The target was an ABM domain-containing protein: MTNIANTPKPPYYAVVFSSTRSDVDEGYSEVATQMVALAAQQPGFLGIESARENIGITVSYWSDINAIKQWKANSEHMLAQQHGRTKWYSDFKVRIAKVERDYGTL

The starting nanobody, numbered sequentially along its chain, was: EVQLVESGGGLVQPGGSLTLSCAASGFTGNLLMMAWYRQAPGKKRELVAGIQNNGNTAYMDSVKGRFTISRDNAKNSVYLQMNSLRAEDTAVYYCAALSPAGQFKLYWGQGTLVTVSS

The predicted pose of the binder on its target:
């Protein structure tokens, strides 16, 4: 992902996933691709941005809290089917924030 | 207006091969992901294979080793090479693309029918 998401006018929500990788890489790019495809089909999805160096940050944007709850449930269900392959992260934190204002060239 | 046009579907015998193609036009900027979905009668549409603009791919388990997705960024096209086809692969195959422009959403083609039958 190399684009800045063009979100609508606030308010909307951001789900910020910050992580560090473990030494386990098997299956990561495949499940990450499946997660983008799943998110893109969810009602209320507004966009996604990601970047990774030593720390990885993925931000997804959502119209409302119910959309986030459904996304969490669907993503957890998909990850549960990846027995033994979900140890890609040594640490992670998810933050859910309401975006009250934004500005920029976009 | 993004337009996705699929081609390459048809009737094939079990064990045979087909190549599906999808050309994307009418968009601004790079497509973030292109994918193939399929829908058999009475079934839900399911992801068959996806490819992100960075080259990362995903496949459903039942097609791994038999199907290969690829894309040509210069032509904004995606391909699905389908080998060792089985009757269970019979479905309408849909091209999909995730565009960052306009509404950040998944765009769909009209579908191409693949029938695997002896």
């Amino acid at each position: 992902m190399t684009n800045i998401a063009n979100t609508p006018k606030p308010p909307y929500y951001a789900v910020v996933f910050s992580s560090t990788r473990s030494d386990v890489d098997e299956g990561y790019s495949e499940v990450a691709t499946q997660m983008v495809a799943l998110a893109a089909q969810q009602p209320g999805f507004l966009g996604i941005e990601s970047a990774r160096e030593n720390i990885g940050i993925t931000v997804s944007y959502w119209s409302d809290i119910n959309a986030i709850k459904q996304w969490k449930a669907n993503s957890e269900h998909m990850l549960a089917q990846q027995h033994g392959r979900t140890k890609w992260y040594s640490d992670f934190k998810v933050r859910i924030a309401k975006v009250e204002r934004d500005y920029g060239t976009l | 207006e993004v337009q996705l046009v699929e081609s390459g579907g048809g009737l094939v015998q079990p064990g045979g091969s087909l190549t599906l193609s999808c050309a994307a036009s009418g968009f601004t900027g790079n497509l973030l992901m292109m994918a193939w979905y399929r829908q058999a009668p009475g079934k839900k549409r399911e992801l068959v294979a996806g490819i992100q603009n960075n080259g990362n791919t995903a496949y459903m388990d039942s097609v791994k080793g038999r199907f290969t997705i690829s894309r040509d960024n210069a032509k904004n096209s995606v391909y699905l090479q389908m080998n060792s086809l089985r009757a269970e692969d019979t479905a309408v195959y849909y091209c999909a693309a995730l565009s960052p422009a306009g509404q950040f959403k998944l765009y769909w083609g009209q579908g191409t029918l693949v029938t695997v039958s002896s």

All structures and effects on binding described here were computed, and none was measured in an experiment.

## Trial 1: N53I/A58Y

Both swaps fell in the binder's CDR2, where N53 grazed target M1 and T2, and A58 rested against the target helix at E30, T33 and Q34. The variant was inferior to the start by the score. It could not be placed reliably on the target, so crowding of the helix by the much larger tyrosine was only a possible explanation.

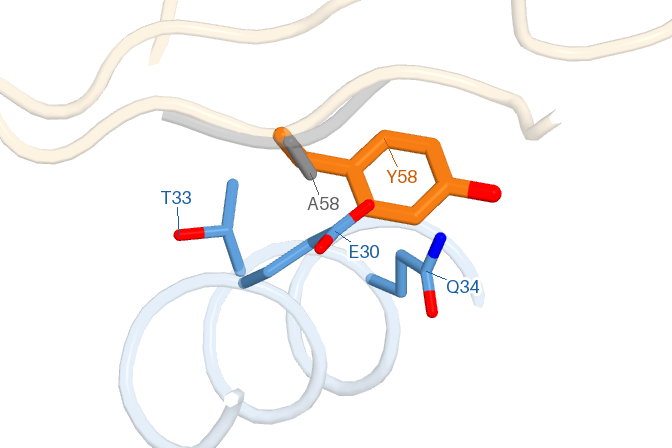
Binder swap A58Y laid onto the earlier pose, with the old side chain in gray, the new one in orange and target E30, T33 and Q34 in blue. Dashes in these pictures mark polar contacts in a single prediction; the discussion ignores those that don't recur across predictions.

## Trial 2: Y59Q/L106V

In CDR2, Y59 hydrogen-bonded to target E30 through its backbone, while L106 in CDR3 lay against target Q41. Together the swaps were expected to hurt. The modelled arrangement was uncertain, though the shorter valine may have fallen short of Q41.

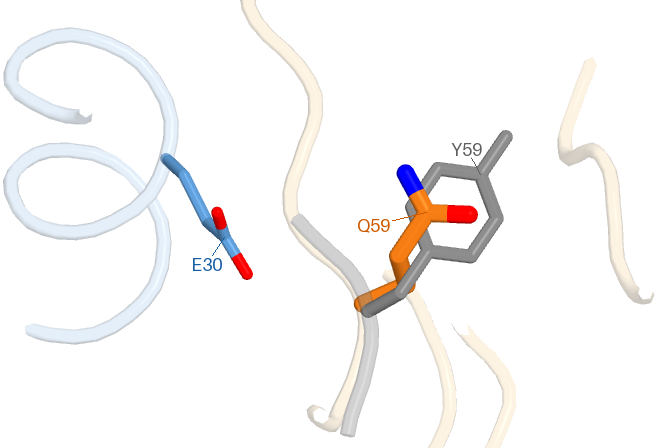
Binder swap Y59Q beside target E30.

## Trial 3: L32V/G50Y

L32 in CDR1 contacted target M1, and G50 in CDR2 just reached target T33. By the score, this pair was far inferior to the start. No dependable complex emerged, but an aromatic ring may have been hard to fit where glycine had needed no room for a side chain.

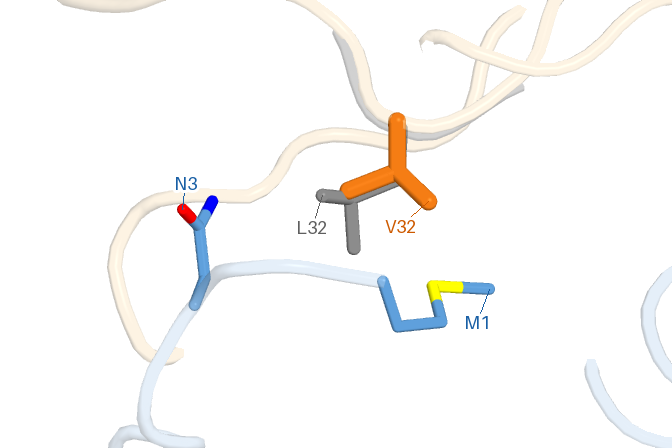
Binder swap L32V, overlaid on the earlier pose, with target M1 and N3.

## Trial 4: N56R/P100Y

N56 in CDR2 sat against target S29, whereas P100 in CDR3 had no consistent partner. The swaps were expected to hurt, and the start remained the running best. Both added bulk, but without a trustworthy model neither could be tied to the loss.

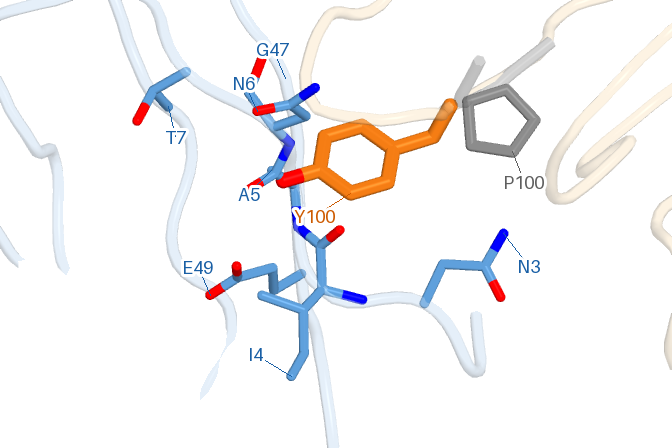
Binder swap P100Y, placed on the earlier pose, near target N3 to T7, G47 and E49.

## Trial 5: P100N/G102P

These swaps removed one CDR3 proline and introduced another, at positions that had made no lasting contact with the target. The variant was superior by the score and became the running best. N100 now lay against target N3, while P102 still had no regular partner. The polar amide may have suited the target's N-terminal loop, or the relocated proline may have reshaped CDR3 favorably.

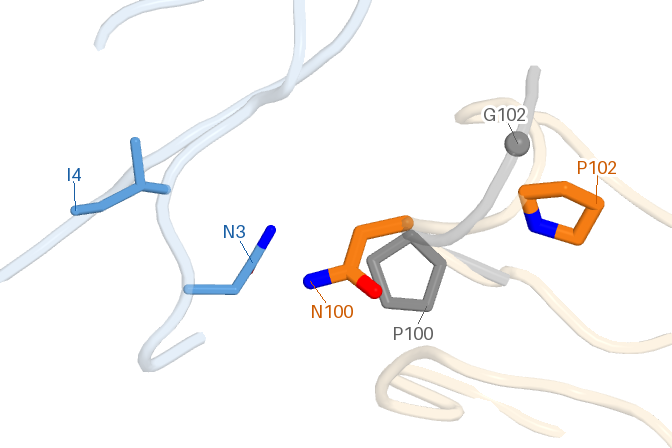
Binder swaps P100N/G102P with target N3 and I4.

## Trial 6: G50A/L98R/F104H

G50 in CDR2 brushed target T33. In CDR3, L98 met target A40, and F104 spread across target A5, F45, L46, G47 and I48. The combination was expected to hurt greatly. Its position on the target was unresolved; one plausible cost was putting a charged arginine where leucine had made a nonpolar contact.

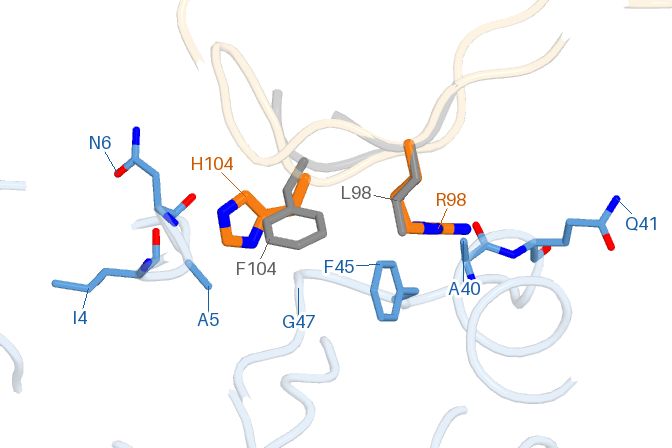
Binder swaps L98R/F104H, superimposed on the earlier pose, near target A5, A40, Q41, F45 and G47.

## Trial 7: Q52I/F104D

Q52 in CDR2 both touched and hydrogen-bonded to target T33, and F104 covered target A5 and F45 to I48. The score put this variant far below the running best, and no reliable geometry was found. Isoleucine could not supply a side-chain hydrogen bond, and aspartate may have been costly to bury against a largely nonpolar patch.

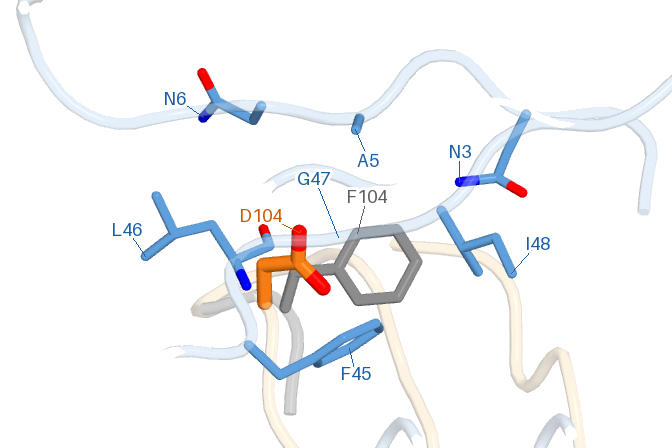
Binder swap F104D, laid onto the earlier pose, among target N3, A5, N6 and F45 to I48.

## Trial 8: A58K/Y59N

These CDR2 neighbors faced the target helix, A58 contacting E30 and T33 and the backbone of Y59 bonding to E30. Replacing both was expected to hurt substantially. Lysine could in principle have paired with the glutamate, but there was no credible model to show it. Its length may instead have been a liability so near the helix.

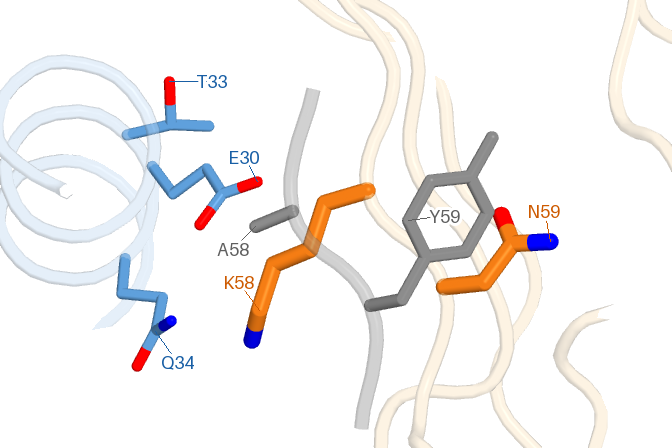
Binder swaps A58K/Y59N with target E30, T33 and Q34.

## Trial 9: N30S/A58S

Binder N30, in CDR1, lightly touched target T2 and N3, and A58 sat on target E30 and T33. The double serine variant was far inferior by the score. It had no well-defined placement, and the earlier contacts did not explain so large a loss from such modest swaps.

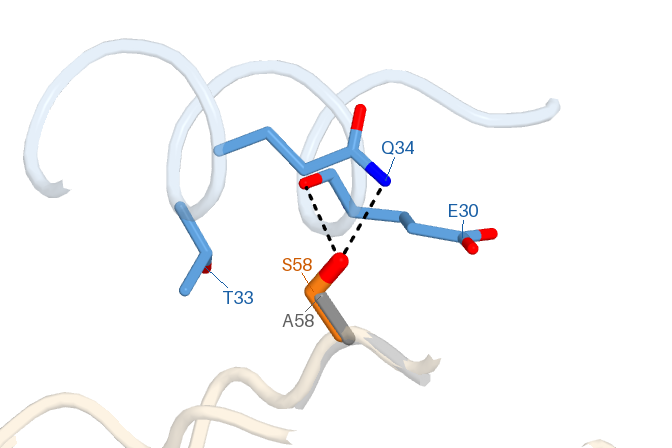
Binder swap A58S next to target E30, T33 and Q34.

## Trial 10: Q52L/F104G

This trial replaced the CDR2 glutamine that bonded to target T33 and the CDR3 ring that lay over target A5 and F45 to I48. The pair was expected to help greatly, and both swaps entered the running best.

L52 settled against target T33 and V36, while G104 only skimmed target N6 and F45 to G47. Binder L98 now reached target F45, and N100 gained contact with target I4 and a hydrogen bond to the backbone of target N3. Binder Y59 lost its bond to target E30. Removing the ring may have let the rest of CDR3 fit more closely, although the leucine could have contributed too.

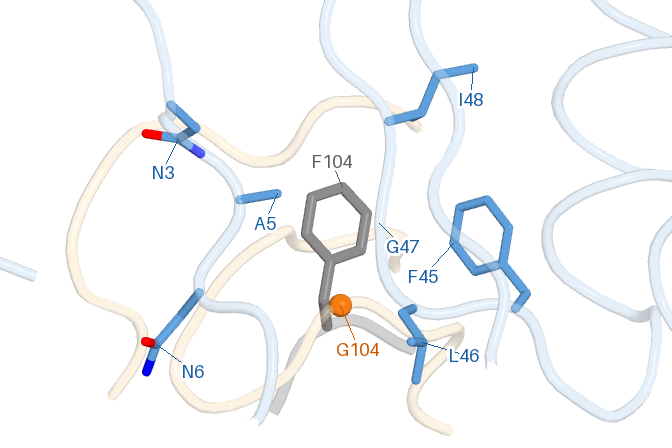
Binder swap F104G with target N3, A5, N6 and F45 to I48.

## Trial 11: G29S/L32Y/L52Q

In CDR1, G29 grazed target N3 and L32 rested on it; in CDR2, L52 contacted target T33 and V36. The triple swap was superior by the score and was carried forward.

Y32 lay against target V36, I48 and S50 and hydrogen-bonded to S50. The restored Q52 bonded to target T33 again, and binder S29 only brushed target M1 and T2. Binder N56 gained hydrogen bonds to target S29 and T33, while A58 and N100 lost packing against target Q34 and N3, respectively. Tyrosine's ring and hydroxyl plausibly suited a nonpolar patch with a polar edge, though its effect was not isolated.

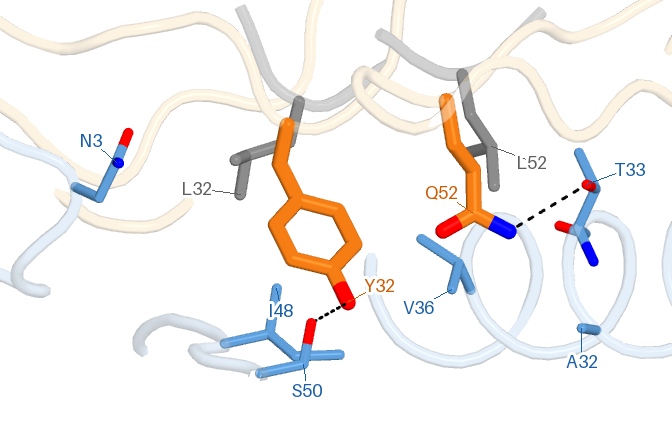
Binder swaps L32Y/L52Q near target N3, T33, V36, I48 and S50.

## Trial 12: Q52I/G104Y

Binder Q52 held its hydrogen bond to target T33, and G104 made only glancing contact with target F45, L46 and G47. These swaps were expected to hurt badly, so the running best stayed. The complex could not be modelled with confidence, leaving the lost amide and the return of bulk at 104 as candidate causes.

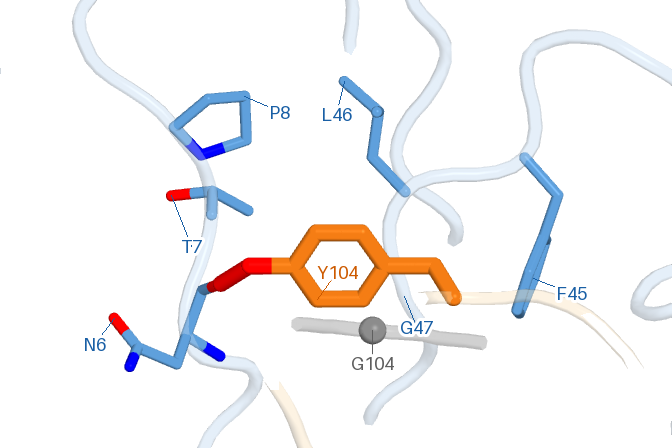
Binder swap G104Y beside target N6 to P8 and F45 to G47.

## Trial 13: Y32L/N56R

Y32 in CDR1 engaged target V36, I48 and S50. N56 in CDR2 hydrogen-bonded to target S29 and, through its own backbone, to target T33. The result was inferior to the running best by the score.

L32 touched target N3 instead of the tyrosine's patch. R56 lay against target Y28 and S29 without the former hydrogen bonds and came close to target R21, and binder T57 lost its backbone bond to target S29. Lost bonds and repulsion between the arginines could both have mattered.

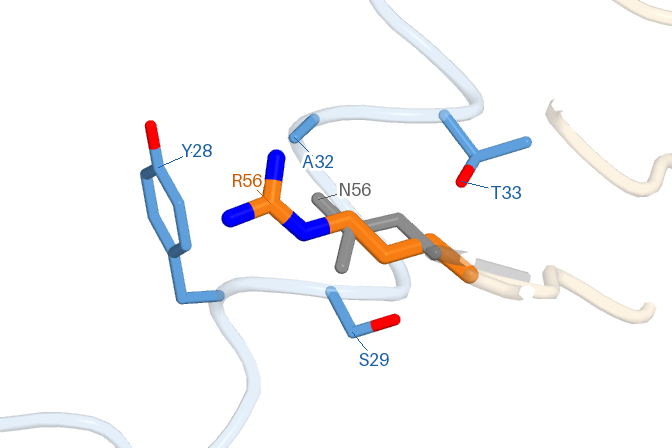
Binder swap N56R with target Y28, S29, A32 and T33.

## Trial 14: S29L/G104W

Both original residues made faint contacts, binder S29 in CDR1 with target M1 and T2, and G104 in CDR3 with target F45 to G47. Enlarging them gave a design far inferior by the score.

L29 found no steady partner. W104 covered target A5 and F45 to G47, but binder L98 lost target F45, and the hydrogen bonds from N100 to target N3 and from N56 to target S29 disappeared. This partly reversed trial 10, suggesting that a large ring at 104 made its contacts at its neighbors' expense.

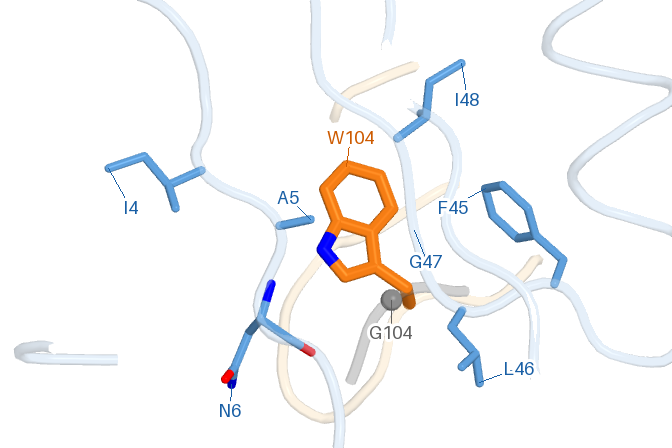
Binder swap G104W among target I4 to N6 and F45 to I48.

## Trial 15: N56H/N100Y

Binder N56 bonded to target S29 and T33. In CDR3, N100 hydrogen-bonded to the backbone of target N3 and I48, lay against I4 and A5, and paired backbone to backbone with N6. Exchanging both asparagines was expected to hurt considerably.

H56 still touched target S29, and Y100 lay along target T2 to I4, but neither kept the hydrogen bonds. New contacts elsewhere, including those of framework Y37 and L47 with target A37, apparently did not compensate.

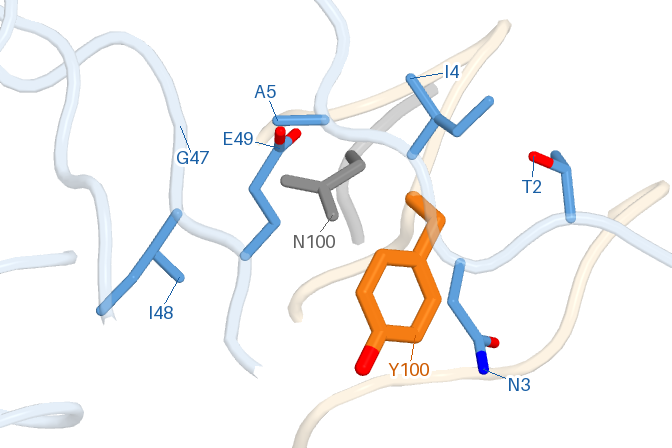
Binder swap N100Y with target T2 to A5 and G47 to E49.

## Trial 16: M33V/Q52V/P102S

M33 in CDR1 leaned on target V36 and A37, Q52 in CDR2 bonded to target T33, and the backbone of P102 in CDR3 by now bonded to target N6. By the score, the variant was far inferior to the running best. No convincing placement was obtained. The short valines may have failed to reach the helix, and serine may have loosened CDR3.

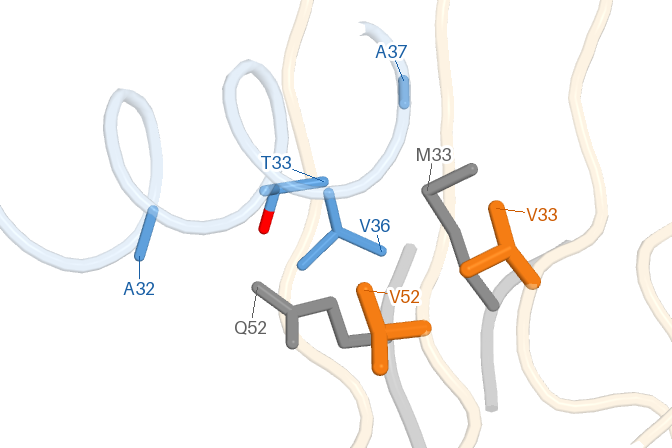
Binder swaps M33V/Q52V beside target A32, T33, V36 and A37.

## Trial 17: N56I/N100D

Binder N56 linked CDR2 to target S29 and T33, while N100 tied CDR3 to the target backbone at N3, N6 and I48. The swaps were expected to hurt greatly and were not kept.

I56 merely touched target S29, D100 retained only target A5, and framework Y37 lost its hold on target Q41. Aspartate resembled asparagine in shape but lacked its hydrogen-bond donor, which probably mattered near backbone carbonyls. The nonpolar I56 may have added to the loss.

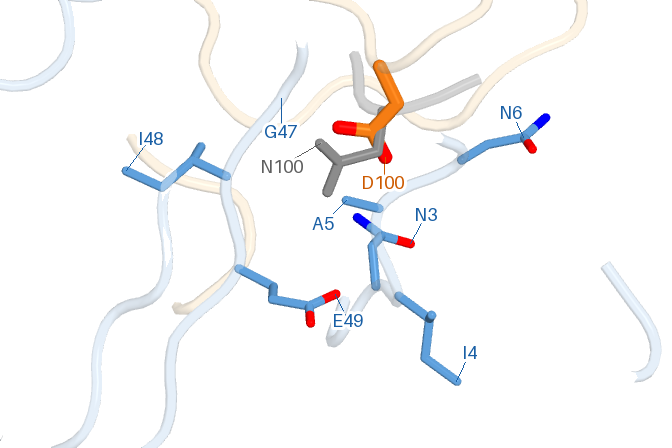
Binder swap N100D with target N3 to N6 and G47 to E49.

## The resulting design

The best design came from trial 11 and was far superior to the start by the score. It carried G29S/L32Y/P100N/G102P/F104G, and its interface was predicted with confidence.

Its sequence was: EVQLVESGGGLVQPGGSLTLSCAASGFTSNLYMMAWYRQAPGKKRELVAGIQNNGNTAYMDSVKGRFTISRDNAKNSVYLQMNSLRAEDTAVYYCAALSNAPQGKLYWGQGTLVTVSS

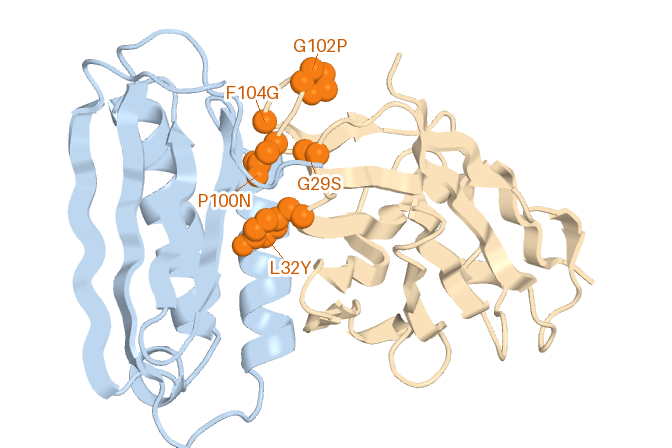
The whole final complex, with the target in pale blue, the binder in pale orange and side chains that differ from the start as orange spheres.

## What the predictions favored

Along the target helix, the predictions favored neutral amides at binder N56 and Q52, bonding to target S29 and T33. Leucine also appeared at 52 in a superior design, whereas isoleucine and valine appeared only in inferior ones. Binder 58 did best as alanine. Binder M33, L98 and L106 supplied nonpolar packing from target V36 to Q41, supported by framework Y37 bonding to target Q41 and K64 forming a salt bridge with target E30.

Toward the target's strands and N-terminal loop, the models favored tyrosine at binder 32, spanning target V36, I48 and S50, and asparagine at 100, bonding to the target backbone. Proline at 102 and glycine at 104 accompanied them, the glycine apparently leaving room for its neighbors.

Because every trial combined swaps, these preferences remained inferences. On that basis, the predictions argued against bulk at binder 50, 58 and 104, against charge at 56, 98, 100 and 104, and against trading the hydrogen bonds of N56 and N100 for packing alone.